# Mutating a nanobody against a cupin domain-containing protein

The target was a cupin domain-containing protein from Actinomycetota, possibly just one domain of it: MGATLYELAPDAPETRMHMHFGAEEMFFVLSGRPLFRNQQGNEELAPGDFVFCPEGRAGLHTFSNPTEEPAQILAISAGSFPDVVAYPEHGYAWVATRDPDPELLARGGDPGIIARFEIPIE

The starting binder was this nanobody (VHH): QVQLVESGGGLVQSGDSLRLSCTASGRSIANFPVGWYRQAPGKRRELVADILPSGGAAYADSVKGRFTISRDNTKDTVYLQMNSLKPEDTAVYYCNAFDDAEDKGYWGKGTQVTVSS

The predicted pose of the binder on its target:
Amino acid sequence: MGATLYELAPDAPETRMHMHFGAEEMFFVLSGRPLFRNQQGNEELAPGDFVFCPEGRAGLHTFSNPTEEPAQILAISAGSFPDVVAYPEHGYAWVATRDPDPELLARGGDPGIIARFEIPIE
Amino acid sequence: QVQLVESGGGLVQSGDSLRLSCTASGRSIANFPVGWYRQAPGKRRELVADILPSGGAAYADSVKGRFTISRDNTKDTVYLQMNSLKPEDTAVYYCNAFDDAEDKGYWGKGTQVTVSS
Repeated sequence: MGATLYELAPDAPETRMHMHFGAEEMFFVLSGRPLFRNQQGNEELAPGDFVFCPEGRAGLHTFSNPTEEPAQILAISAGSFPDVVAYPEHGYAWVATRDPDPELLARGGDPGIIARFEIPIE
Repeated sequence: QVQLVESGGGLVQSGDSLRLSCTASGRSIANFPVGWYRQAPGKRRELVADILPSGGAAYADSVKGRFTISRDNTKDTVYLQMNSLKPEDTAVYYCNAFDDAEDKGYWGKGTQVTVSS
């Protein structure tokens, strides 16, 4: 289980819309009014709001901040490795392991992501 | 820290071609997916094309067959070749290098492309 604090600058554009196949995520808005987008559309969030993104397509999501104030979002994740993360709007996915891969490090690769591959763009 | 500078924008006529460049400084982008986005006035920023470190590319339907994304990792540069330009392609074009392992994007300041009819 992990936790990450995301800070979105004023007028921050979307990150990349994605879904995890090996993890689920919960997001708590600590401050600001970030915009949450999933398969059902856009939803403005407020401090104290909570969203849940399960594994797979039901958990497809991205955030932006089309406001003049910064936003802070606490992400809590639980899952197992290897994880597969897909970016349907960008037409690719990757596979990651928990531990660094020494052969990838020796070749100058990203030790967490062991492969990237194309998927149909949506 | 990655800094991106776009170049190659300008004013052209319908049917013309332009080539945009996005060059990174600071940290190399050779291991990042890189996308070209565009934003017309009053519209949301939209993906135009994306290229993986391996060279695999994806395109929005509106530009397929007309635009080509490519990269030269020895120069930390990504290109967007835009052929058969239309007035609807008028926008500010932005480069985004995405550290997908850290879920962190780096944006350039954009370059204006204007296509007159």

The site combined target strands bearing Y87, Y92, W94, I113 and R116 with loops bearing T15, R16 and H90, so it offered aromatic rings alongside positive charges. Numbering is sequential along each chain and follows no antibody scheme. All structures and binding outcomes here were computed, and none was measured. Each trial mutated the baseline, meaning the best design up to that point.

## The binder around target R16, Y87, Y92 and R116

Trial 1 combined P33->L in CDR1 with L52->N in CDR2. Both original residues rested against target Y92, and P33 also met target R116. Computed binding went down sharply, and the variant could not be placed with confidence. Losing proline's rigidity or leucine's nonpolar surface could have been responsible, but the two were not separated.

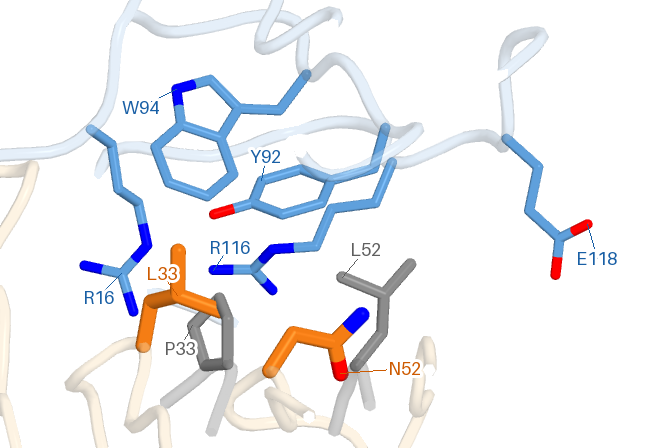
P33->L and L52->N near target Y92 and R116, with old side chains in gray, new ones in orange and target residues in blue. Dashes in these pictures mark polar contacts in a single prediction; the text follows the consensus of the predictions, so the two can differ.

Trial 2 made F98->I in CDR3, where the phenylalanine lay against target R16 and Y87. The result was a far poorer predicted binder, with no reliable pose. An aromatic face suits both an arginine and a tyrosine ring, and branched isoleucine probably could not stand in for it.

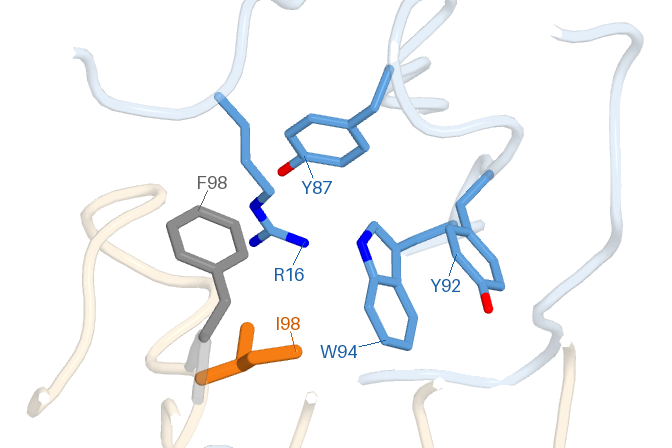
F98->I beside target R16, Y87, Y92 and W94.

In trial 3, V34->L enlarged a CDR1 residue that only grazed target R16. Predicted affinity stayed about the same, and valine was retained. The leucine made no consistent target contact, which suggested that this position contributed little directly.

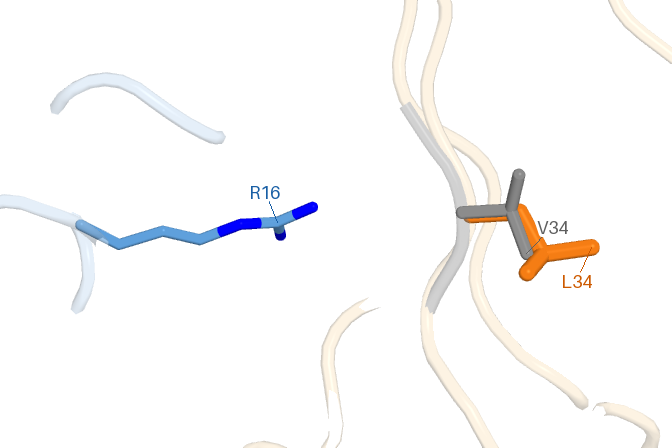
V34->L with target R16.

Trial 4 tested D50->Y in CDR2, whose aspartate formed a salt bridge with target R16 and leaned on target H90. The mutation was predicted to weaken binding greatly. No dependable pose emerged, plausibly because a bulky neutral ring had replaced the arginine's charge partner.

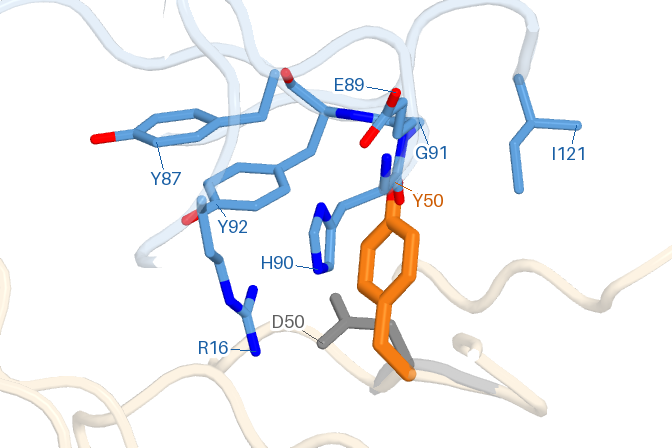
D50->Y overlaid on the baseline's pose, near target R16, E89 and H90.

Trial 5 paired P53->A and G56->E in CDR2. P53 sat against target R116, while G56 just brushed target E118. This variant badly underperformed in silico, and its placement was uncertain. Alanine may have loosened the loop, or the new glutamate may have repelled target E118, so neither mutation could be blamed alone.

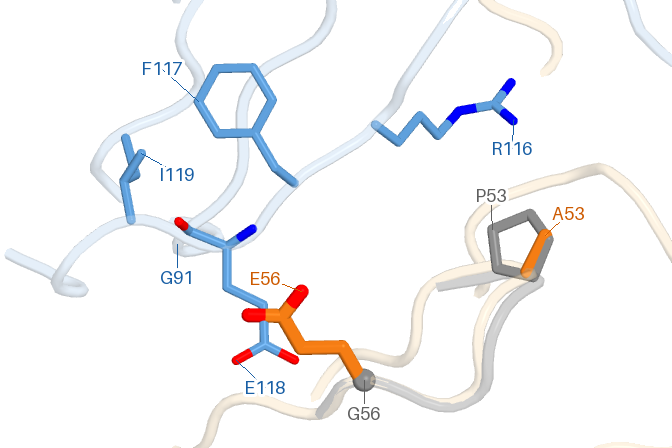
P53->A and G56->E overlaid on the baseline's pose, near target R116 and E118.

Trial 6 changed only that proline next to target R116, with P53->R. Predicted affinity decreased steeply, leaving no trustworthy pose. Two neighboring arginines could have repelled each other, although the loss of proline's ring was a possible cause shared with trial 5.

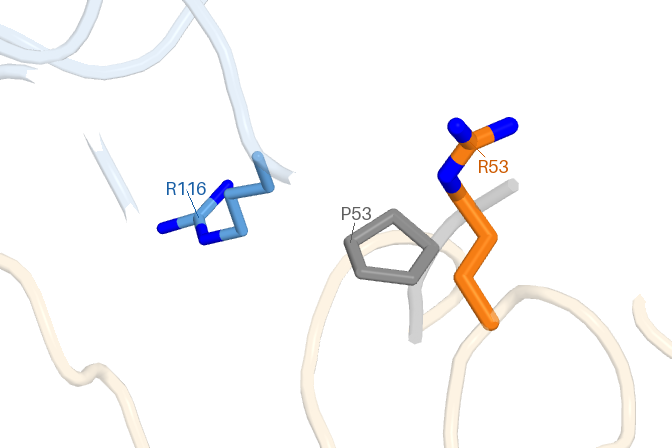
P53->R with target R116.

Trial 7 returned to the CDR3 ring against target R16 and Y87, this time with F98->Q. Computed binding dropped a long way, and the complex had no clear arrangement. Glutamine can form hydrogen bonds, but that apparently did not make up for a broad, flat packing surface.

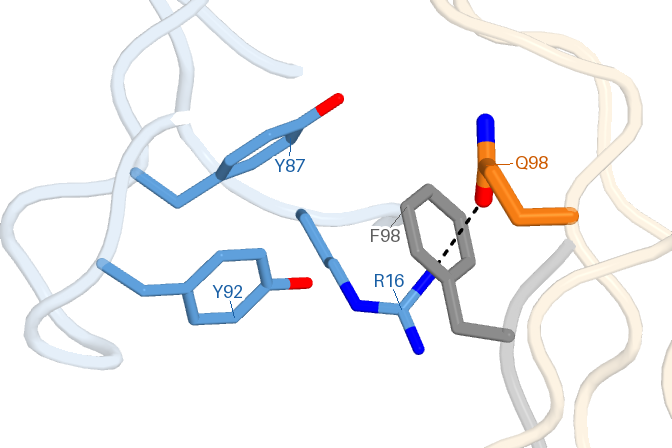
F98->Q near target R16, Y87 and Y92.

Trial 8 tried F98->L at the same contact with target R16 and Y87. It was a much poorer predicted binder, again without a convincing pose. Since isoleucine, glutamine and leucine had all fared badly, the position seemed to need a ring, with hydrophobicity alone being insufficient.

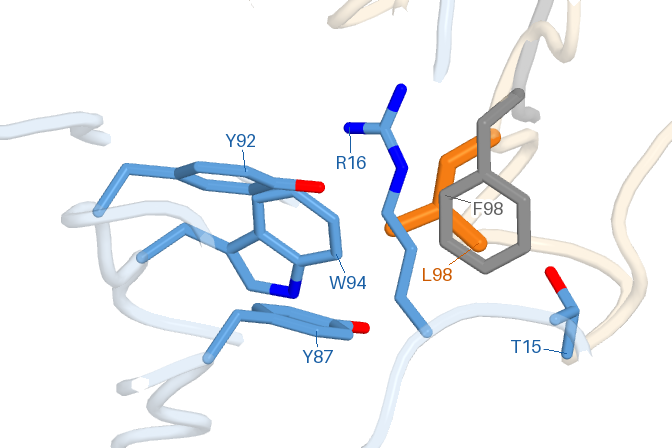
F98->L among target T15, R16, Y87, Y92 and W94.

## The contacts at target I113 and R16

Trial 9, still on the starting design, made A101->L in CDR3, where the alanine touched target I113. Predicted affinity increased, and this variant became the baseline. L101 kept the contact, and the larger side chain probably buried more of that nonpolar patch. The gain came even though binder N31 lost its hydrogen bond to the backbone of target G108.

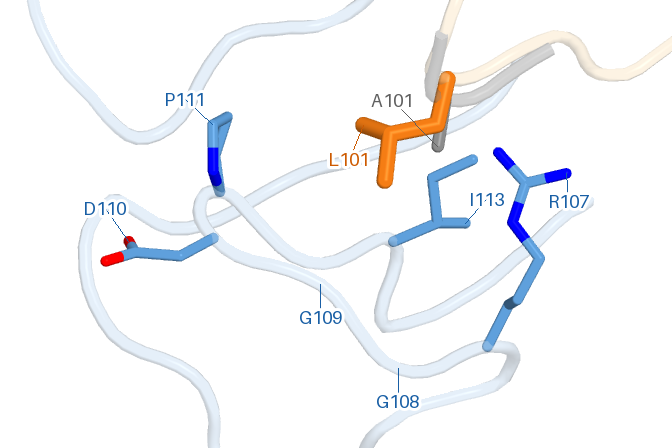
A101->L beside target I113 and the stretch from R107 to P111.

Trial 10 added V34->I, replacing the CDR1 valine that skimmed target R16. It underperformed the baseline in silico and was dropped. Isoleucine touched the arginine just as lightly, so the contacts did not explain the decline.

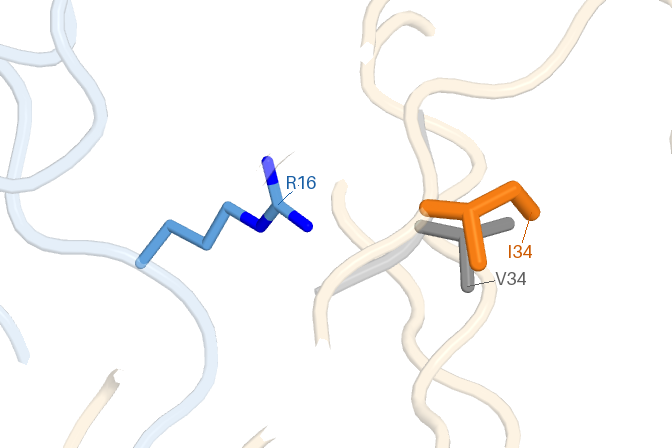
V34->I with target R16.

## CDR3 along the target's aromatic residues and T15

Trial 11 combined F98->Y and D100->E. In the baseline, F98 lay against target T15, R16 and Y87. D100 touched target Y87 and W94, hydrogen-bonded to Y92 and formed a salt bridge with R116. The pair was predicted to strengthen binding, and both mutations joined L101 in the baseline.

Y98 still met target R16 and Y87, and added a hydrogen bond to the latter. E100 preserved the bonds to target Y92 and R116, gained a hydrogen bond to W94, and nestled against Y92, W94 and I113. Elsewhere, binder D103 gained a hydrogen bond to target T15, while binder P33 came away from target Y92 and R116. The hydroxyl on a preserved ring, the acid's longer reach, or both may have helped.

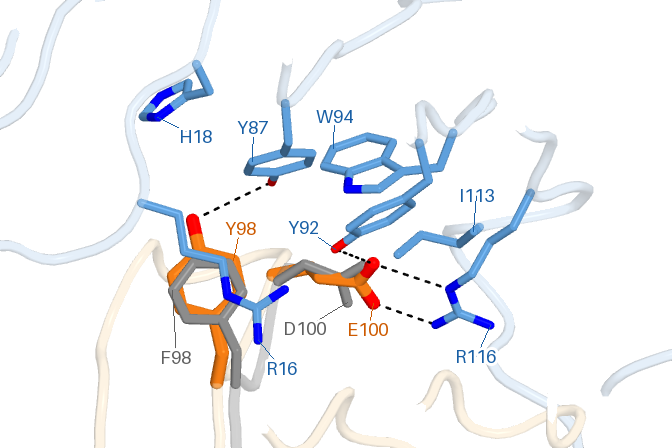
F98->Y and D100->E among target R16, Y87, Y92, W94, I113 and R116.

Trial 12 made E100->R together with G105->Q. E100 linked target Y92, W94, I113 and R116, whereas G105 scarcely reached target T15. Computed binding went down heavily, and no pose could be trusted. Reversing the charge opposite target R116 was a likely cause, though replacing the glycine could also have hurt.

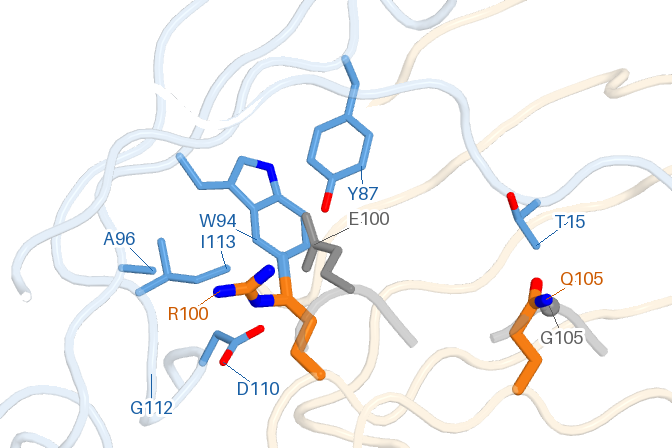
E100->R and G105->Q with target T15, Y87, W94 and I113.

In trial 13, E100->W exchanged the acid that bonded to target Y92, W94 and R116 for a large aromatic residue. Predicted affinity decreased greatly. The tryptophan lay against target W94, A96, G112 and I113, but made none of glutamate's polar bonds. Binder P53 moved from target R116 to D110, and binder L101 and D103 lost their contacts with target I113 and T15. New packing seemingly could not repay the loss of the charged network.

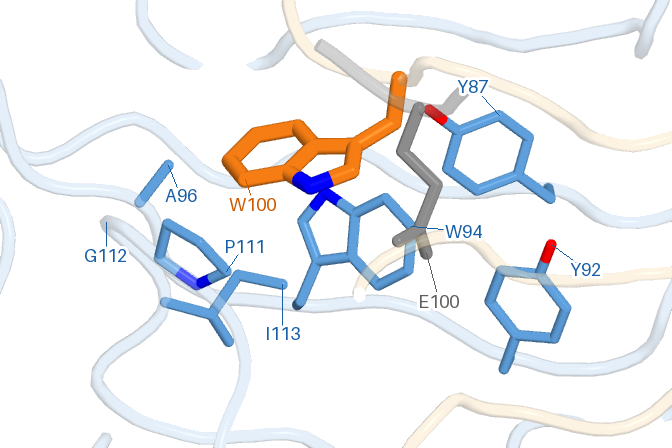
E100->W near target W94, A96, G112 and I113.

Trial 14 tested E100->Q, swapping the salt-bridge partner of target R116 for an amide of nearly the same shape. This was a far poorer predicted binder. Q100 retained only the contact with target I113, and binder L101 and D103 again lost their partners. Because size hardly changed, this was the clearest sign that the negative charge mattered.

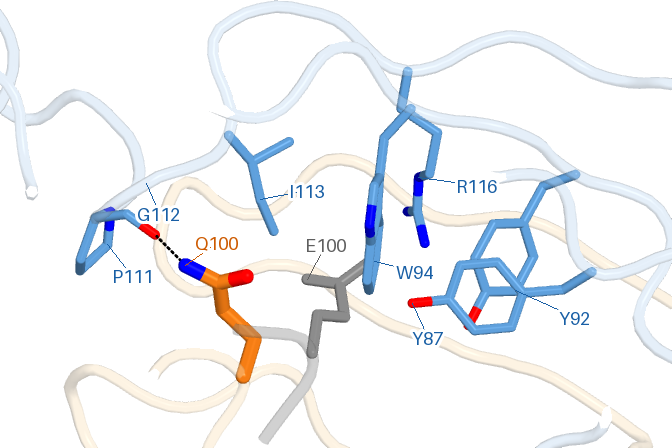
E100->Q near target Y92, W94, I113 and R116.

Trial 15 made G105->K, at the glycine that lightly brushed target T15. The variant underperformed in silico by a wide margin. Lysine lay against target T15 and hydrogen-bonded to the backbone of target E14 and T15, but the nanobody shifted, and its framework residues Y37 and L47 both left target H90. Making room for a long side chain probably cost more than the new bonds supplied.

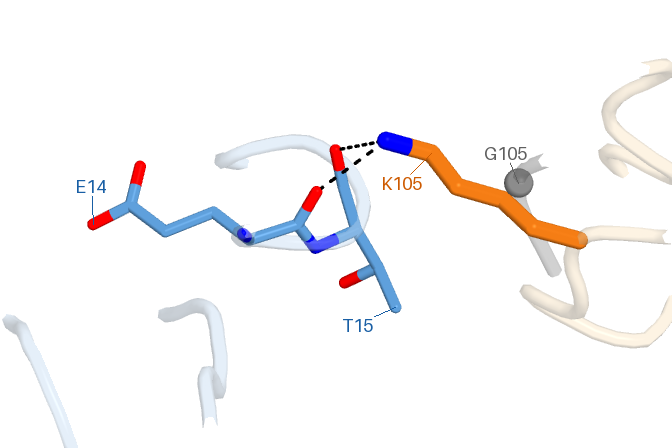
G105->K beside target E14 and T15.

## CDR1 and the target loop around G108

Trial 16 introduced N31->D in CDR1, where the baseline's asparagine made only glancing contact with target G108 and R116. Computed binding went up, and the mutation was kept. D31 rested against target R107, and its backbone hydrogen-bonded to target R116. Target R107 also gained packing from binder F32 and a salt bridge with binder D99.

The added negative charge may have helped recruit that arginine, although D31 itself formed no salt bridge. The improvement came despite binder R27 now lying near the like-charged target R107, and despite E100 losing its hydrogen bond to target W94.

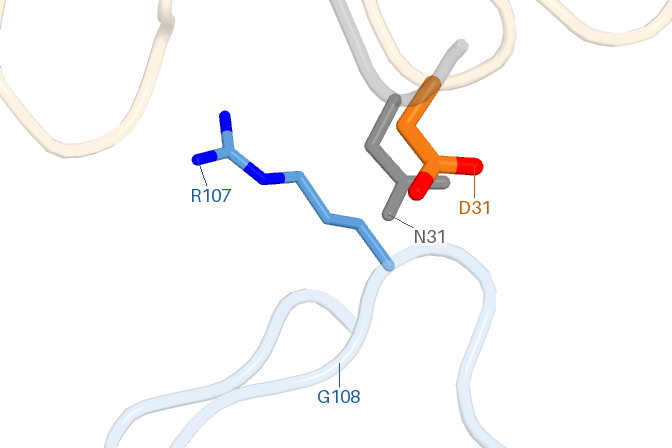
N31->D beside target R107 and G108.

## The whole interface

The best design carried N31->D, F98->Y, D100->E and A101->L. It was a far better predicted binder than the starting nanobody, and its interface was modelled with confidence.

Its sequence was: QVQLVESGGGLVQSGDSLRLSCTASGRSIADFPVGWYRQAPGKRRELVADILPSGGAAYADSVKGRFTISRDNTKDTVYLQMNSLKPEDTAVYYCNAYDELEDKGYWGKGTQVTVSS

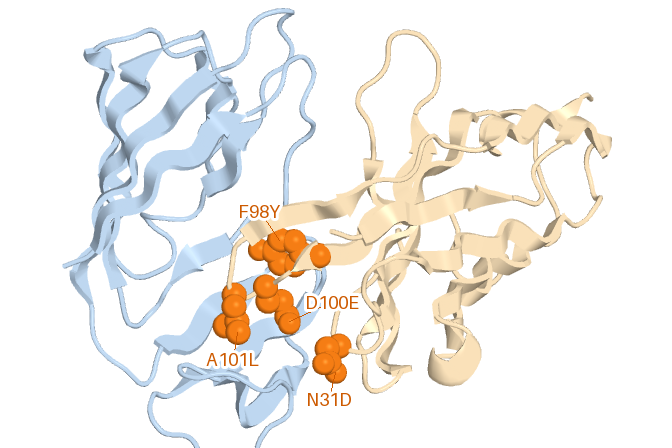
The final complex, with the target in pale blue, the binder in pale orange and side chains that differ from the start as orange spheres.

For this target, the predictions favored acids facing its arginines: binder D50 at R16, E100 at R116, and D99 and D31 around R107. They also favored an aromatic ring at binder position 98 against target R16 and Y87, and leucine over alanine at 101 against target I113. Y98 and E100 were shown to improve on the originals only as a pair.

The favored design kept binder L52 and P53 against target Y92 and R116, and framework Y37 and L47 on target H90, although of these only P53 was mutated alone. Enlarging binder V34 brought no benefit. The predictions argued against nonaromatic residues at binder position 98, neutral or positive ones at 100, tyrosine at 50, removing the proline at 53, and long side chains in place of G105.